# Designing a minibinder for an archaeal metallo-beta-lactamase domain protein

The surface this binder covers is a patch of helices and loops on an archaeal metallo-beta-lactamase domain-containing protein. It mixes exposed aromatic and methionine side chains with positively charged ones. The binder, 73 residues long, meets it with its second and third helices, the loop between them and its C-terminal tail.

Target sequence: MIEITFLGGGGGRFVTITQVRATGGFFIKASKNIYVDPGPGALVRMWRYKIDPRKVDVLFISHRHTDHCNDAEVLVEGMTYGVTKKRGTLIGSKSVVHGDENHTPALSKYHLDALEEVHAPNPGDRFKIGEDEMIITPSLHSDPTTIGFRLKTSYGDISYIPDTEYFEELVKWHDGARVIIAAVTRPRDMRIPFHLSSEDAVYLLKSMKQKPEVFIMTHAGMKMHFAGPYKEAQFIQNLTGVKTYVAKEGFKVSIGKEISVKTLRPARFV

Starting binder: GYPKNRVDKSREQLQELFDEFMRLMRLYLKARLAAGDEEESDDPEVVRLIREQMKVLDKFERSGYNPDDESDR

In silico complex, binder last:
Amino acid sequence: MIEITFLGGGGGRFVTITQVRATGGFFIKASKNIYVDPGPGALVRMWRYKIDPRKVDVLFISHRHTDHCNDAEVLVEGMTYGVTKKRGTLIGSKSVVHGDENHTPALSKYHLDALEEVHAPNPGDRFKIGEDEMIITPSLHSDPTTIGFRLKTSYGDISYIPDTEYFEELVKWHDGARVIIAAVTRPRDMRIPFHLSSEDAVYLLKSMKQKPEVFIMTHAGMKMHFAGPYKEAQFIQNLTGVKTYVAKEGFKVSIGKEISVKTLRPARFV
Amino acid sequence: GYPKNRVDKSREQLQELFDEFMRLMRLYLKARLAAGDEEESDDPEVVRLIREQMKVLDKFERSGYNPDDESDR
């Protein structure tokens, strides 16, 4: 069984700075554990849901924007027992690992040196992650190095589509995935460059030869937040027939023979 | 490619938009709490505050410094 716990469902400029929706990314519990896009508050929220950062084996960071990487260094500190044990793997975009014209790397040399492996892959590159295989997928985003993945497992494929505008090749990379997690930033009729809207999600799913069993919206921007992401999820489901959920803090997906969902309560700490 | 930093047209105008946005956000959060802290609400005051927030977001979009515009990041 594979379990995915979301530590947020928000994204974009004003959702991130107001925290009206949490931005902590998500945790995949599998044969090796993967943390995806540790935005601001990821580590704090992990403990609220009793997710021990020392159990993270692979840190995946899609791109250099702060809502996806702000907690990267403290995640590495957790993975390495406070930088006392060389441990774990980073798979990050080139902008995350090397920086770019406008950004330093998302992690200091001190933190990068604490990891056993650091990869800045290209789309199509493959990584063995325990019994699973991760295929790196492309995105069309303002950070042109942005990467997603398709994780091949014995329970079917799990795709992550981070920040991207729609492009036709997107279907080819993710068609046939059993579960798709996608950054659907904007509601219908409010498309913006470099981001999916609800209508783009409909088009993506309708273009698939084999639709997923579950589609999970994440990265709700401020306009999505006010439009009502649950109404937008229903819009996608009604037009595609694909069971569509809205990610949020504490949302948990269990993937076995059947897929089930629930919302966890945070631990009662101070 | 990767967007360049935007040229600031007027800090005073952007400050006024940020102040109005944050004022409306505080009122929205209070109204949502009073209405039962639901993700989506048909409470009239919540709906009114959502409409006001959307107007401010539209002004940000036209200003080139838009809270939901990720083209420069």
């Amino acid at each position: 069984m594979i379990e995915i716990t979301f530590l947020g469902g928000g994204g974009g400029r004003f959702v991130t700075i107001t925290q009206v929706r949490a931005t902590g990314g998500f945790f995949i519990k599998a044969s090796k554990n993967i943390y995806v896009d540790p935005g601001p508050g990821a580590l704090v929220r992990m403990w609220r849901y009793k997710i021990d950062p020392r159990k993270v084996d692979v840190l995946f960071i899609s791109h250099r924007h702060t809502d996806h990487c702000n907690d990267a260094e403290v995640l590495v500190e957790g993975m390495t027992y406070g930088v006392t044990k060389k441990r774990g793997t980073l798979i990050g975009s080139k902008s995350v690992v090397h920086g770019d014209e406008n950004h330093t790397p998302a992690l200091s040399k001190y933190h990068l040196d604490a990891l056993e492996e650091v990869h800045a892959p290209n789309p199509g590159d493959r990584f063995k992650i325990g019994e699973d295989e991760m295929i790196i997928t492309p995105s069309l985003h303002s950070d042109p190095t942005t990467i997603g993945f398709r994780l091949k497992t014995s329970y079917g494929d799990i795709s992550y589509i981070p920040d991207t505008e729609y492009f036709e090749e997107l279907v080819k990379w993710h068609d046939g995935a059993r579960v798709i997690i996608a950054a659907v930033t904007r509601p219908r009729d409010m498309r913006i460059p470099f981001h999916l809207s609800s209508e783009d999600a409909v088009y993506l799913l309708k273009s698939m030869k084999q639709k997923p069993e579950v589609f999970i919206m994440t990265h709700a921007g401020m306009k999505m937040h006010f439009a009502g992401p649950y109404k937008e999820a229903q819009f996608i489901q009604n037009l595609t027939g694909v069971k569509t959920y809205v990610a949020k803090e504490g949302f948990k997906v269990s993937i076995g023979k059947e897929i089930s969902v629930k919302t966890l309560r945070p631990a009662r700490f101070v | 490619g990767y967007p360049k930093n935007r040229v600031d047209k007027s800090r005073e105008q952007l400050q006024e938009l940020f102040d109005e946005f944050m004022r409306l956000m505080r009122l929205y959060l209070k109204a949502r709490l009073a209405a039962g802290d639901e993700e989506e609400s048909d409470d009239p005051e919540v709906v009114r505050l959502i409409r006001e927030q959307m107007k401010v977001l539209d002004k940000f979009e036209r200003s080139g410094y838009n809270p939901d515009d990720e083209s420069d990041r």

Every structure and outcome here is a computational prediction, not an assay result. Each step makes one replacement in the binder and compares the variant with the incumbent, the best design up to that point.

## D42→E

Is the D42→E variant predicted to be a stronger binder? No, it is predicted to be much weaker. Binder D42 lies in a loop and has no lasting contact with the target, and glutamate keeps its charge while adding one methylene group. Yet the variant cannot be placed reliably on the target. The contacts do not explain this, and the starting design stays.

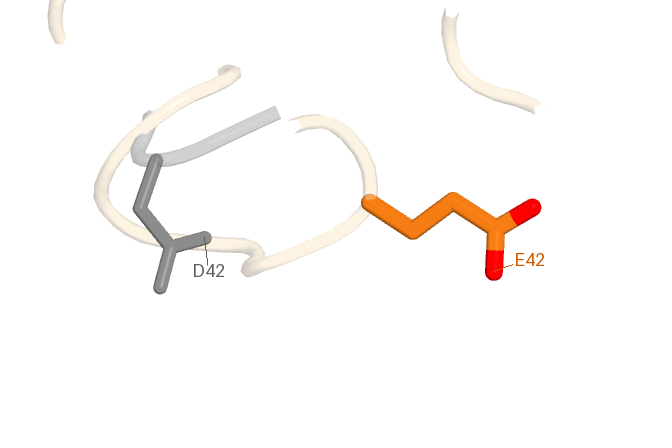
D42→E overlaid on the earlier design's pose, with the old side chain gray and the new one orange; target residues, blue in the close-ups, are too distant to appear here. Dashes in these pictures mark polar contacts in a single prediction; the description keeps to bonds found in a majority of the models.

## D72→E

Is complex formation expected to be favoured or disfavoured by D72→E? Strongly disfavoured. In the binder's tail, D72 forms a salt bridge with target R13. Glutamate could in principle do the same, but the variant has no dependable binding position. The longer reach may suit this pairing poorly, although no new contacts are available to confirm it. D72 is kept.

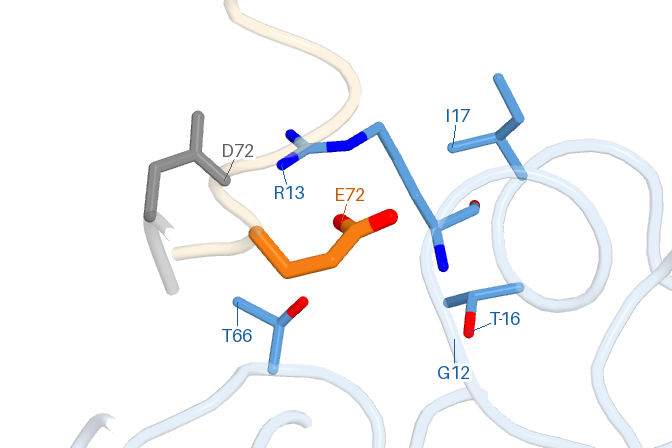
D72→E overlaid on the earlier design's pose, with target G12, R13, T16, I17 and T66.

## Y28→H

Does the Y28→H variant outperform the incumbent in predicted binding? No, it underperforms by a wide margin. Y28, on the binder's second helix, hydrogen-bonds to target H225 and rests against both H225 and F226. With histidine, the arrangement of the complex becomes uncertain. The smaller, more polar ring probably cannot match tyrosine's combination of reach and aromatic surface, so tyrosine stays.

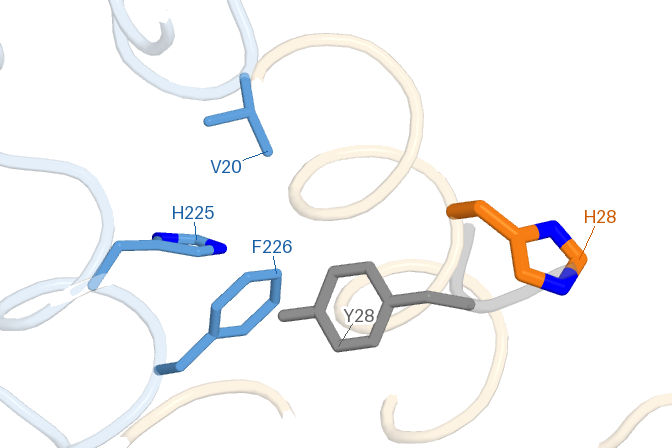
Y28→H overlaid on the earlier design's pose, with target V20, H225 and F226.

## F60→Y

Does F60→Y make a stronger binder in the model? No, a much weaker one. F60, on the binder's third helix, lies against target F14, and the tyrosine variant finds no convincing placement. The only addition is a hydroxyl group, which may be hard to accommodate in this nonpolar contact. The starting design remains the incumbent.

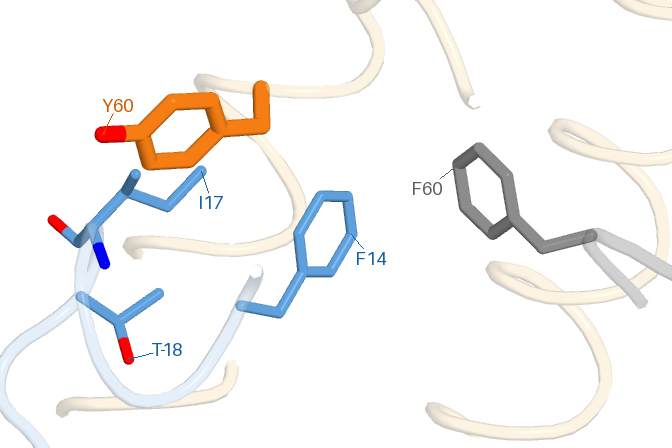
F60→Y overlaid on the earlier design's pose, with target F14, I17 and T18.

## R32→G

Does R32→G favour or disfavour the predicted complex? It strongly favours it. R32, on the binder's second helix, only grazes target V20 and H225, and glycine makes no persistent contact. The differences appear elsewhere: binder F21 reaches target T18, binder Y65 meets target F14, and binder N66 hydrogen-bonds to target R186. Binder R73 loses its hydrogen bond to target T66, but also moves away from the like charge of target R13.

Removing a bulky, positive side chain may let the binder settle better on this arginine- and lysine-bearing surface. The G32 variant becomes the incumbent.

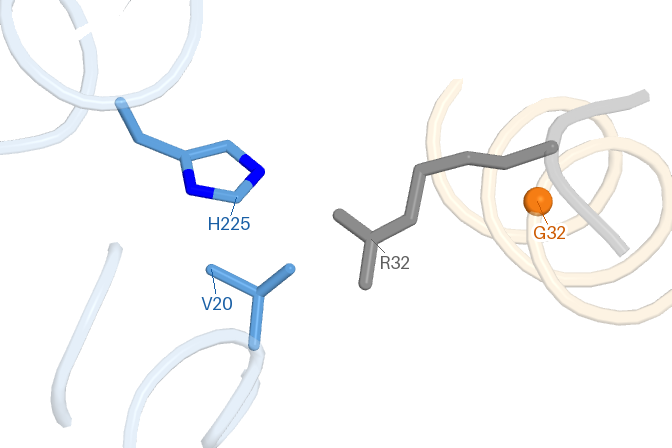
R32→G, with target V20 and H225.

## F21→V

Is the F21→V variant expected to outperform the incumbent? No, it underperforms. From the binder's second helix, F21 touches target F14, T18 and M222. Valine keeps F14 and M222 but loses T18. Binder M22 and M25 pick up target T18 and V20 respectively, while binder Y65 leaves target F14 and binder D69 loses a backbone hydrogen bond to target R13. Valine probably fills this hydrophobic space less well, and it is also less suited to a helix. F21 stays.

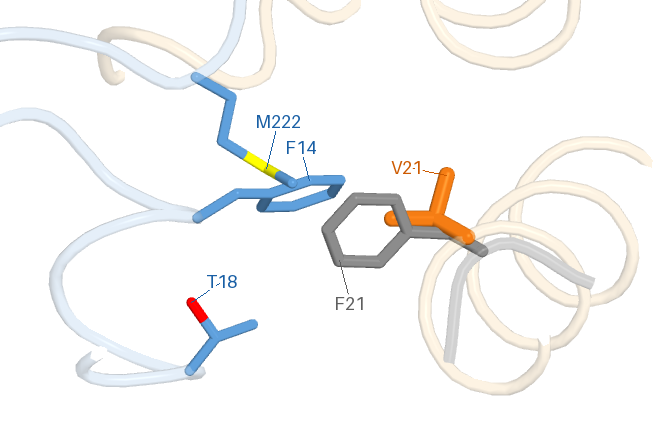
F21→V, with target F14, T18 and M222.

## E61→R

Is the E61→R variant modelled as a stronger binder? No, it is far weaker. E61, on the binder's third helix, forms salt bridges with target R186 and K223. Arginine holds no steady contact with the target, and binder N66 also loses its hydrogen bond to R186, among other shifts. Reversing the charge most likely turns attraction into repulsion. The incumbent is unchanged.

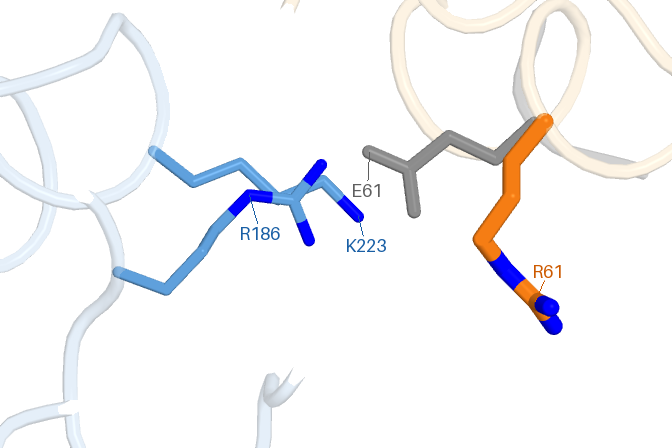
E61→R, with target R186 and K223.

## Y28→I

Is the computed complex favoured or disfavoured by Y28→I? Heavily disfavoured. Isoleucine on the binder's second helix still touches target F226, but gives up tyrosine's hydrogen bond and close fit with target H225. Nearby, binder M25 shifts from target M222 to V20, and binder L57 loses target F226. Together with the histidine variant, this suggests that neither a polar ring nor a hydrophobic side chain is enough alone. Y28, which offers both a large ring and a hydroxyl, is retained.

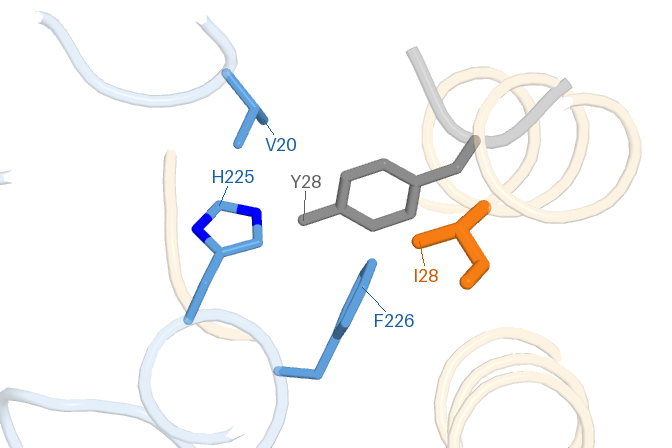
Y28→I, with target V20, H225 and F226.

## E61→Q

Does the E61→Q variant beat the incumbent at binding, as predicted? No, it falls short. Glutamine on the binder's third helix still reaches target R186 and K223, but through hydrogen bonds instead of salt bridges. Binder Y65 and D69 also lose contacts with target R13. The order at this position, with negative ahead of neutral and positive well behind, suggests that the charge itself matters. E61 stays.

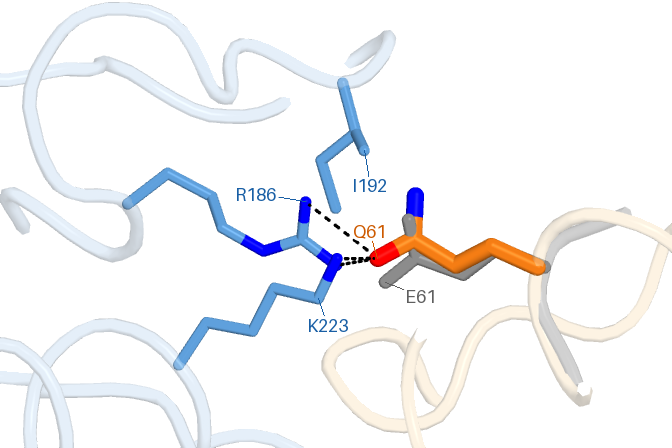
E61→Q, with target R186, I192 and K223.

## L57→F

Is the L57→F variant predicted to bind more strongly? No, it binds more weakly. In the incumbent, L57 on the binder's third helix nestles among target F14, M222, K223 and F226. Phenylalanine keeps the others but loses F226, and contact with target T18 passes from binder F21 to M22. The larger, flat ring apparently fits this space less well than branched leucine, which is kept.

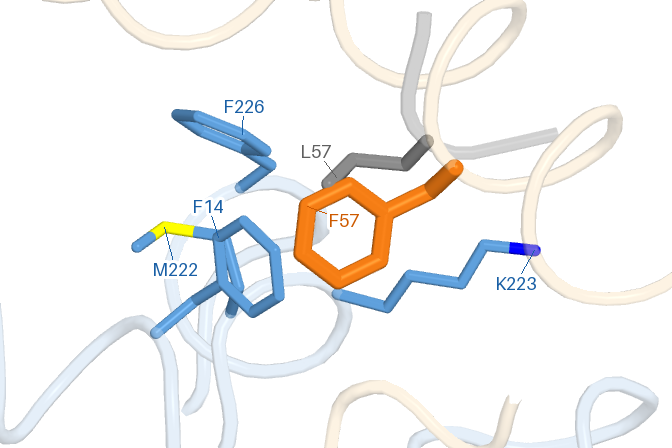
L57→F, with target F14, M222, K223 and F226.

## L57→Q

Is binding expected to be favoured or disfavoured by L57→Q? Disfavoured. Like phenylalanine, glutamine keeps target F14, M222 and K223 but loses F226. The tail rearranges too, with binder D68 trading close contact with target R186 and M222 for T185 and H195. A polar amide is probably a poor match for these mostly nonpolar surroundings, and the shared loss of F226 suggests that leucine's shape matters as well. The incumbent stands.

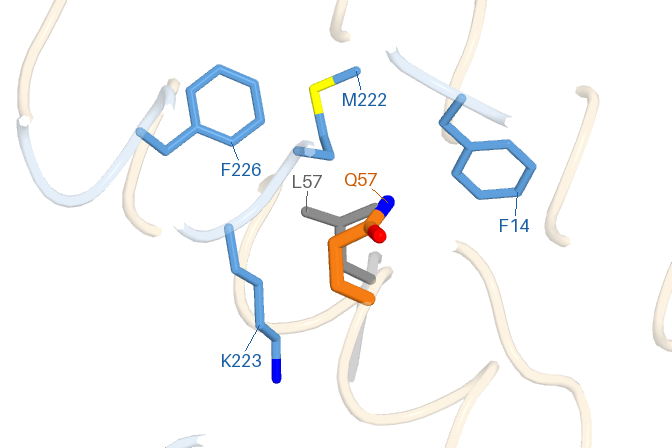
L57→Q, with target F14, M222, K223 and F226.

## P67→I

Does the P67→I variant outperform the incumbent in the prediction? Yes, it outperforms. In the binder's tail, P67 makes backbone-to-backbone hydrogen bonds with target R13 and F14 and leans on the F14 side chain. Isoleucine preserves all of this and also reaches target K223. The backbones of binder N66 and D68 gain hydrogen bonds to target R13, although binder M25 loses target F226 and binder Y28 sits less closely against target H225.

Isoleucine adds nonpolar bulk and removes proline's backbone constraint, which may let the tail lie more snugly along the target. I67 joins G32 in the incumbent.

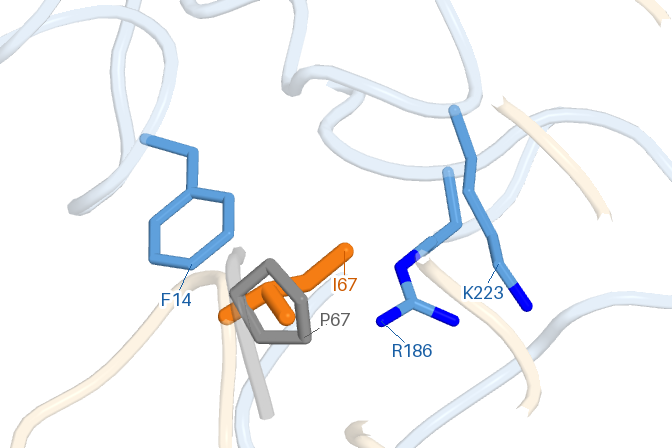
P67→I, with target F14, R186 and K223.

## M54→L

Does M54→L give a stronger binder by computation? No, a much weaker one. M54, on the binder's third helix, lies against target M190, K223 and F226. With leucine, no trustworthy complex emerges. Both side chains are hydrophobic, so methionine's longer, unbranched and flexible shape may be what this spot needs. M54 is retained.

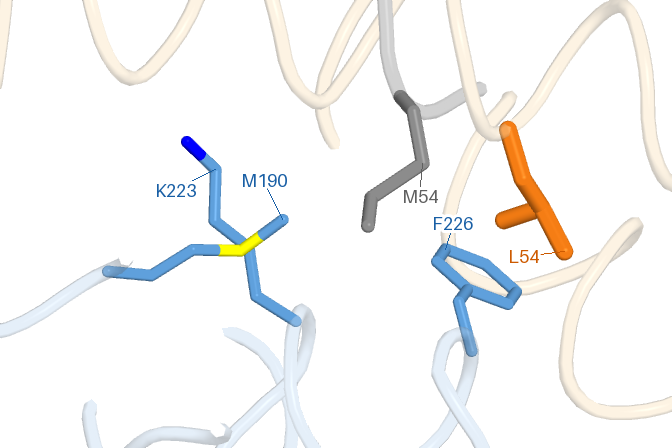
M54→L overlaid on the earlier design's pose, with target M190, K223 and F226.

## N66→S

Does N66→S favour or disfavour the modelled complex? Neither; formation is essentially unaffected. In the incumbent, N66 in the binder's tail hydrogen-bonds to target R13 through its backbone, whereas serine merely brushes target R13 and I192. The asparagine side chain seems to contribute little here. With no clear gain, N66 stays.

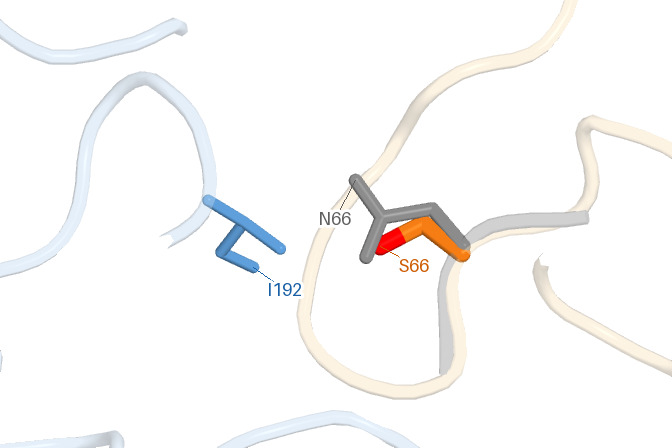
N66→S, with target I192.

## What this target wants from a binder

The best design carries R32→G and P67→I. It is predicted to bind far better than the starting design, with a confidently modelled interface.

Final binder: GYPKNRVDKSREQLQELFDEFMRLMRLYLKAGLAAGDEEESDDPEVVRLIREQMKVLDKFERSGYNIDDESDR

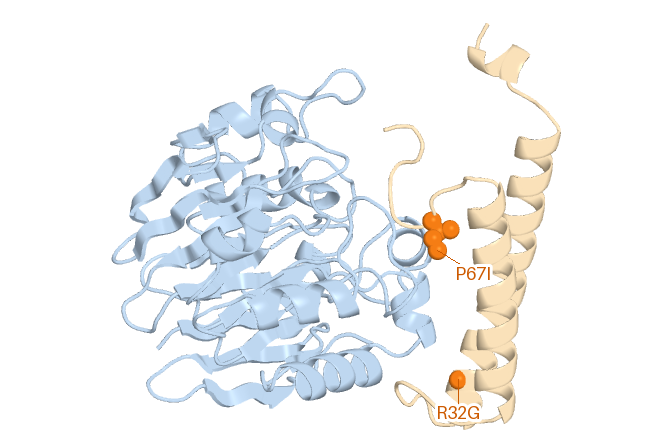
The whole final complex, with the target pale blue, the binder pale orange and the side chains that differ from the start as orange spheres.

The predictions favour a closely fitted hydrophobic core over target F14, M222 and F226. On the binder, that means phenylalanine at 21 and 60, methionine at 54, leucine at 57, and tyrosine at 28 to reach both target H225 and F226. Binder F18, M22, M25 and I50 add to this surface, though they are untested.

Around the core, the predictions favour negative charge facing the target's basic residues, most clearly binder E61 against target R186 and K223. The untested binder D58, D68 and E39 pair with target K223, R186 and R21 respectively. In the tail, isoleucine is preferred to proline at 67, where the backbone bonds to target R13 and F14, while position 66 accepts asparagine or serine. At 32, glycine is preferred to arginine.

The changes to avoid, by these predictions, are neutral or positive residues at binder position 61 and altered size, shape or polarity in the core. Even lengthening binder D42 or D72 to glutamate fares badly in the starting design, so chemical similarity is no guarantee that a replacement will be tolerated.